User: The target is a stress-response A/B barrel domain-containing protein from an Actinomycetes bacterium, possibly just one domain of it: MIRRIVLFKKKAEASKEEFQTAVEALAPLDKRIPDIASWWVSVNVGKDGLWDAALAADFKDASALAIYNDHPEHVAVATVIAGVSEFAVFDAEI

The starting design is an 86-residue minibinder: MVLKATRAFMESEDGNKAALVVLIHYEDSNGNVYWWLAAYIYERDENGEVRYLDWESYEVSDDEEEALAEFEKQKEEAKAILEALQ

Predicted complex (target, then binder):
Amino acid sequence: MIRRIVLFKKKAEASKEEFQTAVEALAPLDKRIPDIASWWVSVNVGKDGLWDAALAADFKDASALAIYNDHPEHVAVATVIAGVSEFAVFDAEI
Amino acid sequence: MVLKATRAFMESEDGNKAALVVLIHYEDSNGNVYWWLAAYIYERDENGEVRYLDWESYEVSDDEEEALAEFEKQKEEAKAILEALQ
Repeated sequence: MIRRIVLFKKKAEASKEEFQTAVEALAPLDKRIPDIASWWVSVNVGKDGLWDAALAADFKDASALAIYNDHPEHVAVATVIAGVSEFAVFDAEI
Repeated sequence: MVLKATRAFMESEDGNKAALVVLIHYEDSNGNVYWWLAAYIYERDENGEVRYLDWESYEVSDDEEEALAEFEKQKEEAKAILEALQ
């Protein structure tokens, strides 16, 4: 099982409203991509946090992760959020 | 790899509804190329819970002019949905 963690920081020049909308567009992605084994998206509720939102996703194996990476549903929403945020990606075996 | 992208963001006057429309020109790792459109239209209730009003994504024509026309059509449709629900 592979767990992907993504942390998002809104770009200073991007609107808060567009960033929030982009995060909300990420939330139902597991309903469109069956290769996602688990899915969690949230804004940061911490007052002192560096990051504005986070994603945690599980994939059965590297093959499932590769299918997700190439999936146009993922690429479309990822393009939106990449336009309004900086981000860091971490993949772990669990 | 994303070759081209355009997006539009809209929200209702009261801020309780929003839309994102995105068009990508994308080459996957197998060399397949497509124009792909996604539209996300949603509302928040009084508790901040999100409900999707329209959630569409699909491959558009392999012609750029037709893909851009579809993007403009989906922007107009999203705007009309937001205005009708205010």

Where do they meet?

Advisor: Four binder strands lie across two largely helical stretches of the target, roughly Glu17 to Arg32 and Asn69 to Val84. The site mixes small nonpolar residues with acidic ones such as Glu18, Glu24 and Asp70. All structures and outcomes here are model predictions, and experiments might show something different.

User: Each trial mutates the best design so far, the template. What does binder Ala5 to Pro, on strand 1, do?

Advisor: It scores below the template. Proline rests against target Thr79, which alanine only grazes, but binder Tyr34 loses target Pro72. Lacking a backbone NH, proline may fit the strand poorly.

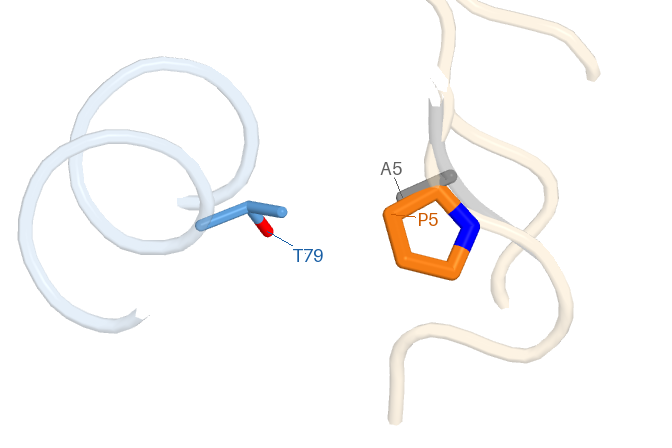
Ala5 to Pro beside target Thr79, with the old side chain gray, the new one orange and target residues blue. Dashes in these pictures mark polar contacts in a single prediction; the text goes by what most predictions agree on, which may be fewer bonds.

User: What about Glu11 to Arg on strand 1, with Tyr26 to Leu on strand 2?

Advisor: Predicted binding is weaker. Arginine removes a like-charge pairing with target Glu17, but leucine cannot keep the tyrosine's hydrogen bond to target Asp70 and only brushes target Val75. Binder Ser29 also loses its bonds to Asp70. Those losses plausibly outweigh any electrostatic relief, though neither mutation is tested alone.

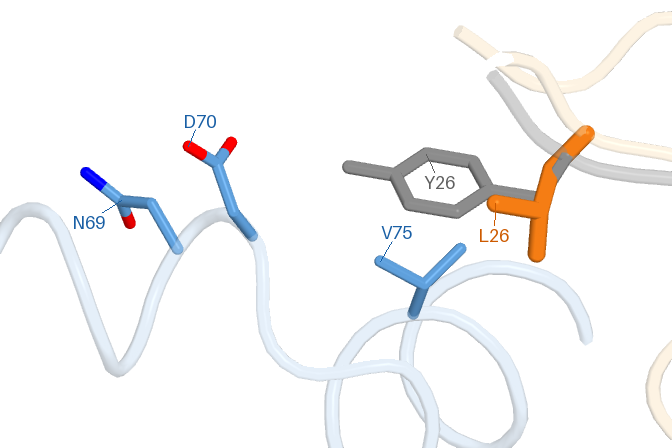
Tyr26 to Leu, with target Asn69, Asp70 and Val75.

User: And Arg7 to Ile, on strand 1?

Advisor: The predicted effect is strongly negative, and no reliable complex emerges. In the template, the arginine forms a salt bridge with target Glu18 and lies against target Val80 and Gly83. Isoleucine has neither its charge nor its reach, which suggests that this position anchors the binder.

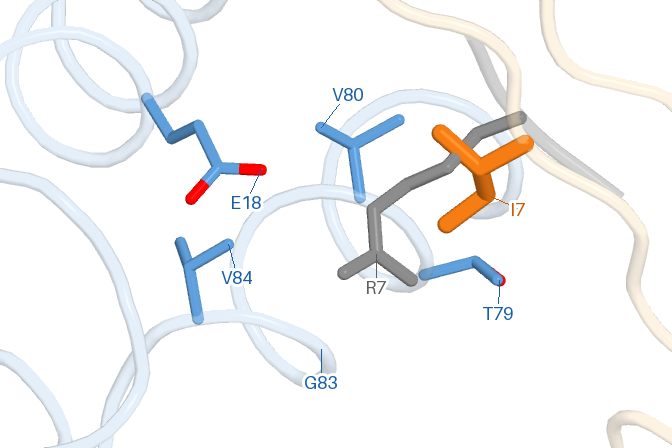
Arg7 to Ile among target Glu18, Thr79, Val80, Gly83 and Val84.

User: Suppose Arg7 goes to Lys, with Tyr26 to Thr and Asp28 to Asn on strand 2.

Advisor: That variant scores far below the template, and its placement is uncertain. Lysine keeps the charge but lacks arginine's flat, multiply hydrogen-bonding tip. Threonine is probably too short to reach target Asp70, which binder Tyr26 and Asp28 both touch in the template. The three effects cannot be separated.

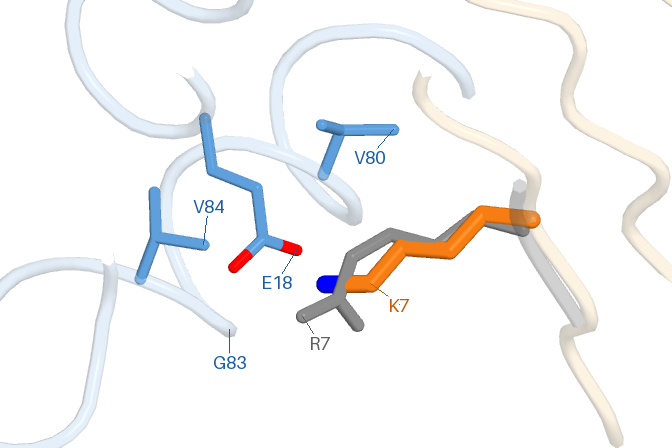
Arg7 to Lys, with target Glu18, Val80, Gly83 and Val84.

User: How does Arg7 to Lys fare alongside Leu20 to Ala, on strand 2?

Advisor: It is predicted to bind much worse, again without a dependable pose. Binder Leu20 spans both stretches of the site, touching target Thr21, Ala22 and Val80, so alanine would probably leave a hollow. Either that or the lysine could be responsible.

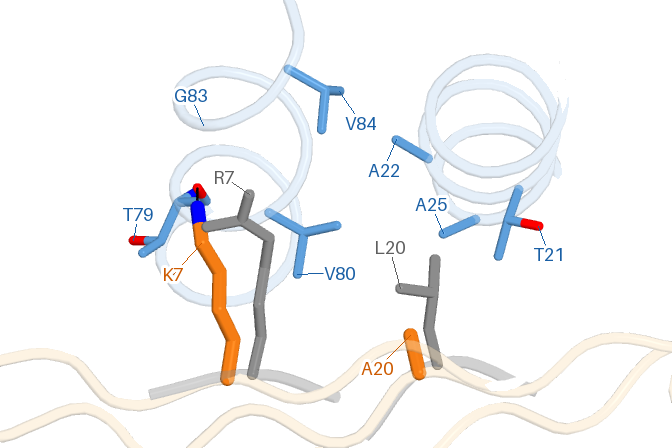
Arg7 to Lys and Leu20 to Ala, near target Thr21, Ala22, Ala25, Val80 and Gly83.

User: What happens with Ala38 to Asn, on strand 3?

Advisor: It scores about level with the template, which stays unchanged. Alanine hardly reaches target Ala76, while asparagine sits against it and hydrogen-bonds to the backbone of target Glu73. Binder Arg7, however, loses target Gly83. The new bond may only repay the cost of taking an amide out of water.

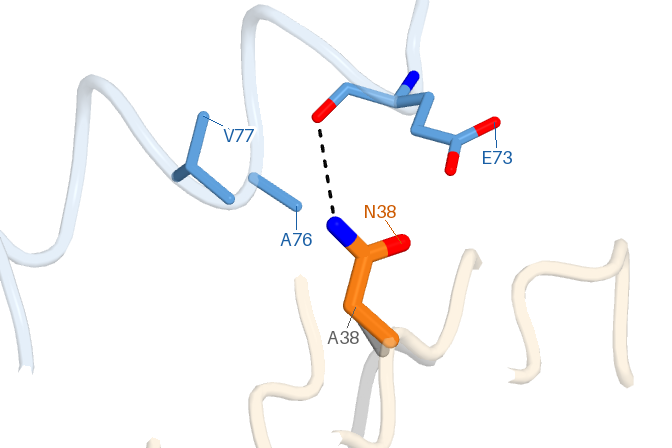
Ala38 to Asn beside target Glu73, Ala76 and Val77.

User: And Arg7 to Val, together with Tyr40 to Leu on strand 3?

Advisor: Predicted binding is much weaker, with no trustworthy arrangement of the chains. Valine cannot form the salt bridge to target Glu18, and leucine replaces a ring resting on target Ala25. Since replacing Arg7 alone already gives a large drop, this says little about the leucine.

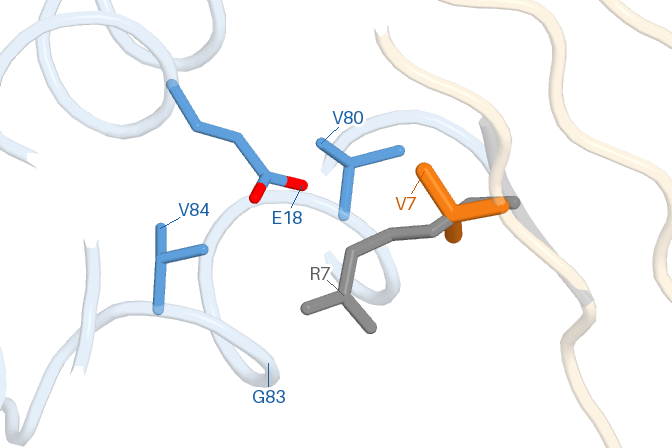
Arg7 to Val, laid onto the template's pose, with target Glu18, Val80, Gly83 and Val84.

User: What of Phe9 to Leu, Arg44 to Glu and Tyr52 to Asn, on strands 1, 3 and 4?

Advisor: Their predicted effect is negative. Leucine retains the phenylalanine's contacts with target Glu17, Glu18 and Thr21. Glutamate gives up the salt bridge to target Glu24 and bonds to target Gln20 instead. Asparagine loses the tyrosine's hydrogen bond to the Glu24 backbone and only skims target Pro28. The lost grip around Glu24 is a likely cause.

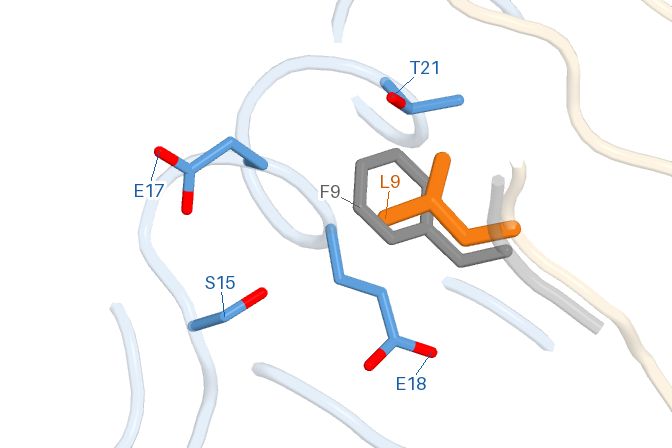
Phe9 to Leu, with target Ser15, Glu17, Glu18 and Thr21.

User: How about Ala5 to Phe and Phe9 to Gln on strand 1, plus Tyr42 to His on strand 3?

Advisor: The combination is predicted to bind worse. The new phenylalanine reaches target Thr79 and Val80, but binder Ile24 loses Thr79 and binder Arg7 loses target Gly83, perhaps through crowding. Glutamine lets go of target Glu17, and histidine keeps target Glu24 but loses Thr21. No single mutation can be blamed.

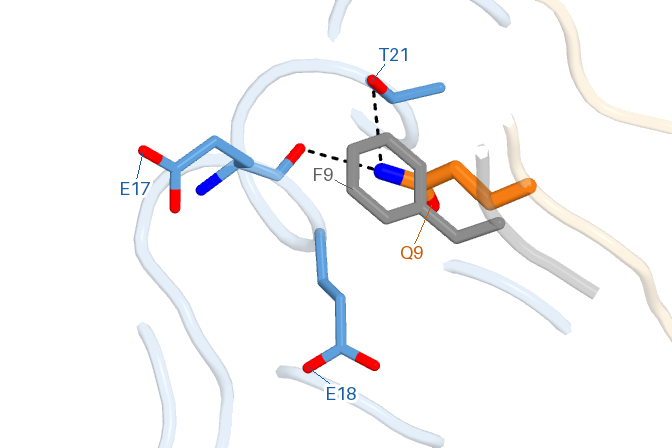
Phe9 to Gln facing target Glu17, Glu18 and Thr21.

User: What does Trp55 to Tyr do, on strand 4?

Advisor: Predicted binding is stronger, so this becomes the template. Tryptophan lies against target Pro28, Lys31 and Arg32. Tyrosine keeps only Arg32 of those but adds a hydrogen bond to target Glu73. A smaller ring with a polar tip seems to suit this partly charged patch.

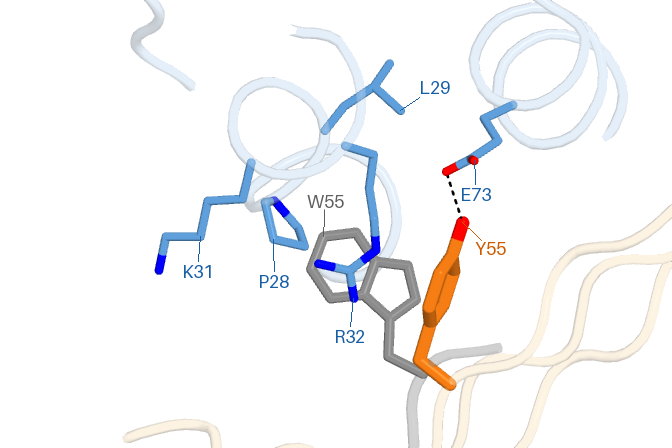
Trp55 to Tyr, with target Pro28, Leu29, Lys31, Arg32 and Glu73.

User: And Tyr40 to Phe with Tyr42 to Ile, both on strand 3?

Advisor: The pair scores above the template and is carried forward. Phenylalanine touches target Thr21 as well as Ala25. Isoleucine drops the tyrosine's hydrogen bonds to target Thr21 and Glu24 but still leans on Glu24. Binder Arg44 now bonds to Thr21, and binder Tyr55 reaches target Pro28. Nonpolar side chains may fit better here, though the credit is shared.

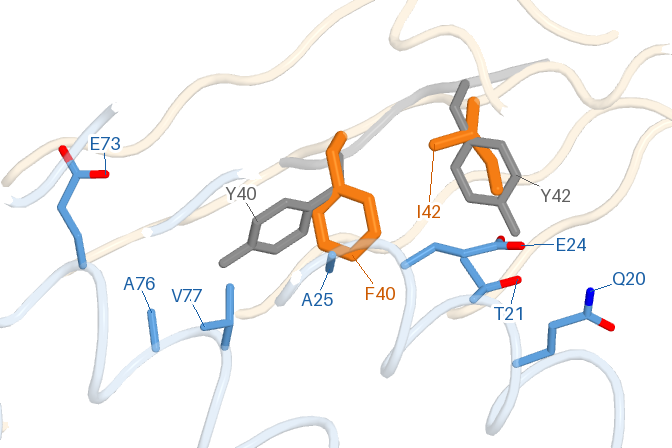
Tyr40 to Phe and Tyr42 to Ile, with target Thr21, Glu24, Ala25 and Ala76.

User: What comes of Val2 to Met on strand 1, Ile24 to Ala on strand 2 and Arg44 to Glu?

Advisor: Predicted binding falls sharply, and the pose cannot be trusted. In the template, binder Val2 is marginal to the interface, whereas binder Ile24 covers target Val75, Ala76 and Thr79. Alanine would probably uncover that patch, while glutamate would bring a like charge near target Glu24. Both may contribute.

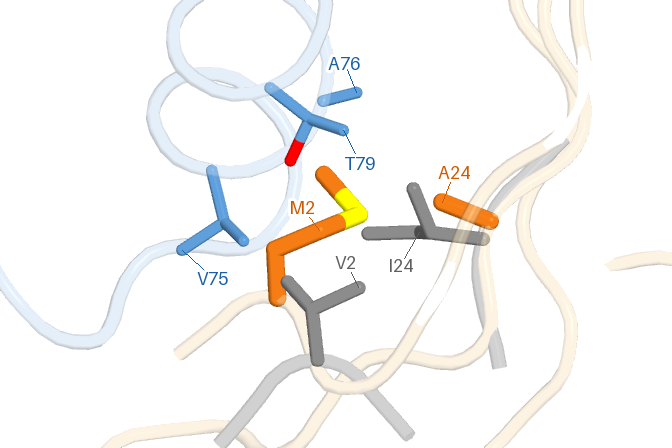
Ile24 to Ala and Val2 to Met, laid onto the template's pose, with target Val75, Ala76 and Thr79.

User: What about Met1 to Gly at the start of strand 1, with Phe40 to Leu and Ile42 to Val?

Advisor: The predicted effect is positive, and all three enter the template. Binder position 1 has no lasting target contact either way. Leucine keeps target Ala25 but loses Thr21, and valine only grazes target Thr21 and Glu24. Meanwhile binder Arg44 gains target Gln20, and binder Tyr55 gains Ala25. Smaller side chains may let these neighbors settle closer, but the contacts do not clearly explain the gain.

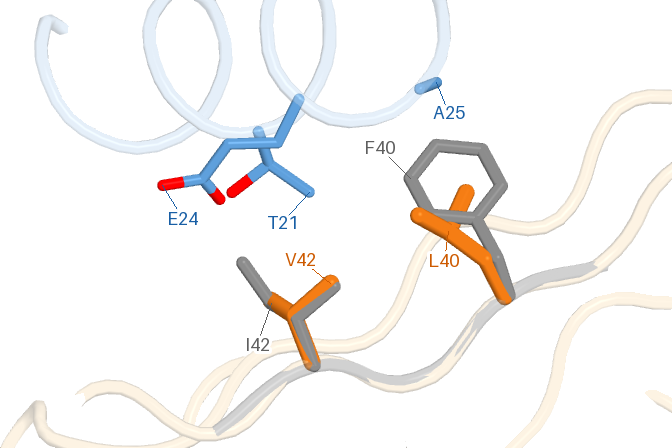
Phe40 to Leu and Ile42 to Val over target Thr21, Glu24 and Ala25.

User: And Leu40 to Phe, paired with Tyr55 to Phe?

Advisor: This variant scores below the template. Both rings find new contacts: Phe40 with target Thr21 and Glu24, and Phe55 with target Leu29 and Val77. But removing the hydroxyl ends the hydrogen bond that Tyr55 now makes to the backbone of target Ala25, and binder Tyr52 loses target Glu24 and Pro28. The extra packing apparently fails to compensate.

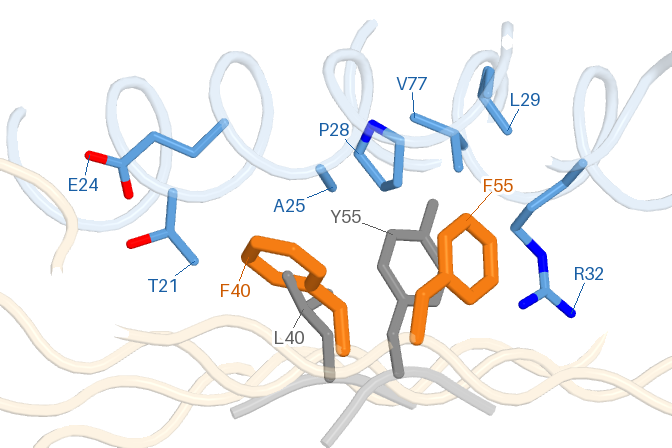
Leu40 to Phe and Tyr55 to Phe, with target Thr21, Glu24, Ala25, Pro28, Leu29, Arg32 and Val77.

User: How does Tyr52 to Arg fare?

Advisor: It is predicted to bind far worse. Tyrosine hydrogen-bonds to the backbone of target Glu24 and rests on Glu24 and Pro28. Arginine holds no stable contact despite the nearby acid, and binder Tyr55 loses target Ala25. The rigid ring probably positions that bond and supports its neighbor.

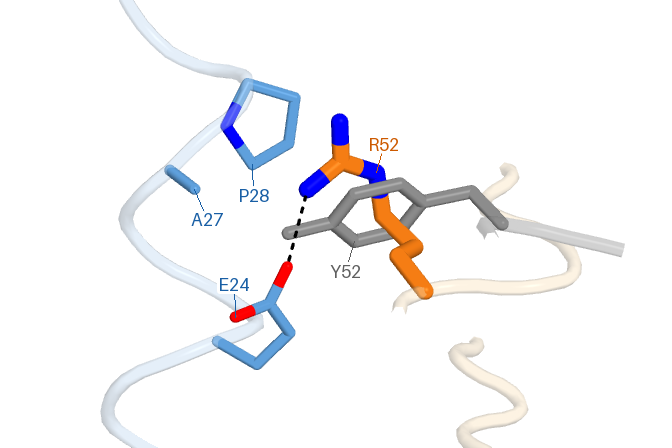
Tyr52 to Arg beside target Glu24, Ala27 and Pro28.

User: And Arg44 to Gly?

Advisor: The predicted effect is large and negative. Glycine loses the salt bridge to target Glu24, the hydrogen bond to target Thr21 and the contact with target Gln20. Binder Tyr52 and Tyr55 also lose some packing, suggesting that the arginine steadies this whole side. Glycine may loosen the strand too.

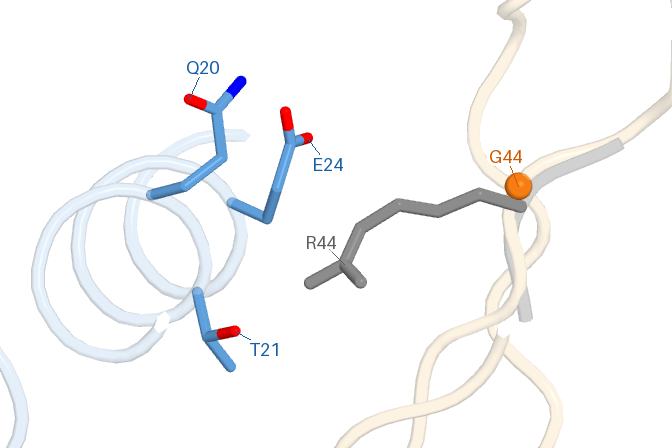
Arg44 to Gly, with target Gln20, Thr21 and Glu24.

User: Which design is best overall?

Advisor: The one carrying Met1 to Gly, Tyr40 to Leu, Tyr42 to Val and Trp55 to Tyr. Its predicted binding is far stronger than the starting design's, and its interface is modelled with confidence: GVLKATRAFMESEDGNKAALVVLIHYEDSNGNVYWWLAALIVERDENGEVRYLDYESYEVSDDEEEALAEFEKQKEEAKAILEALQ

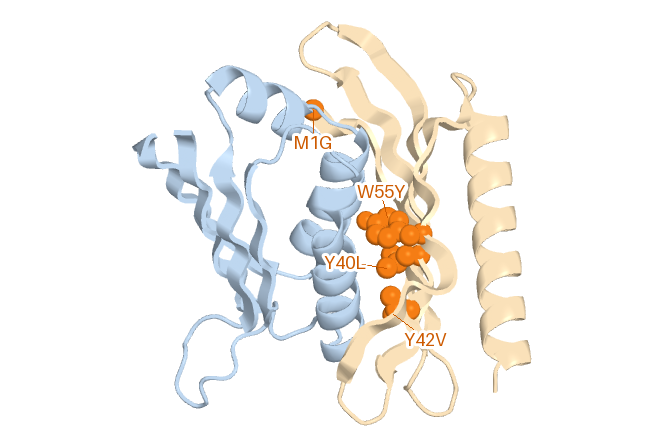
The final complex, with the target pale blue, the binder pale orange and side chains that differ from the start as orange spheres.

User: So what does this target want from a binder?

Advisor: The predictions favor arginine at binder positions 7 and 44, paired with target Glu18 and Glu24, and tyrosine at binder positions 52 and 55, packing near target Pro28 and bonding to the target backbone. Single mutations support each of these.

With less certainty, since the evidence comes from combined mutations, they favor modest aliphatic side chains at binder positions 40 and 42. They also favor keeping the binder's nonpolar Phe9, Leu20 and Ile24 against the helices, and its Tyr26 and Ser29 bonded to target Asp70.

They argue against replacing either arginine, putting arginine at binder position 52 or proline at position 5, and trimming binder Leu20 or Ile24 to alanine. Added contacts are a poor guide when they displace existing ones.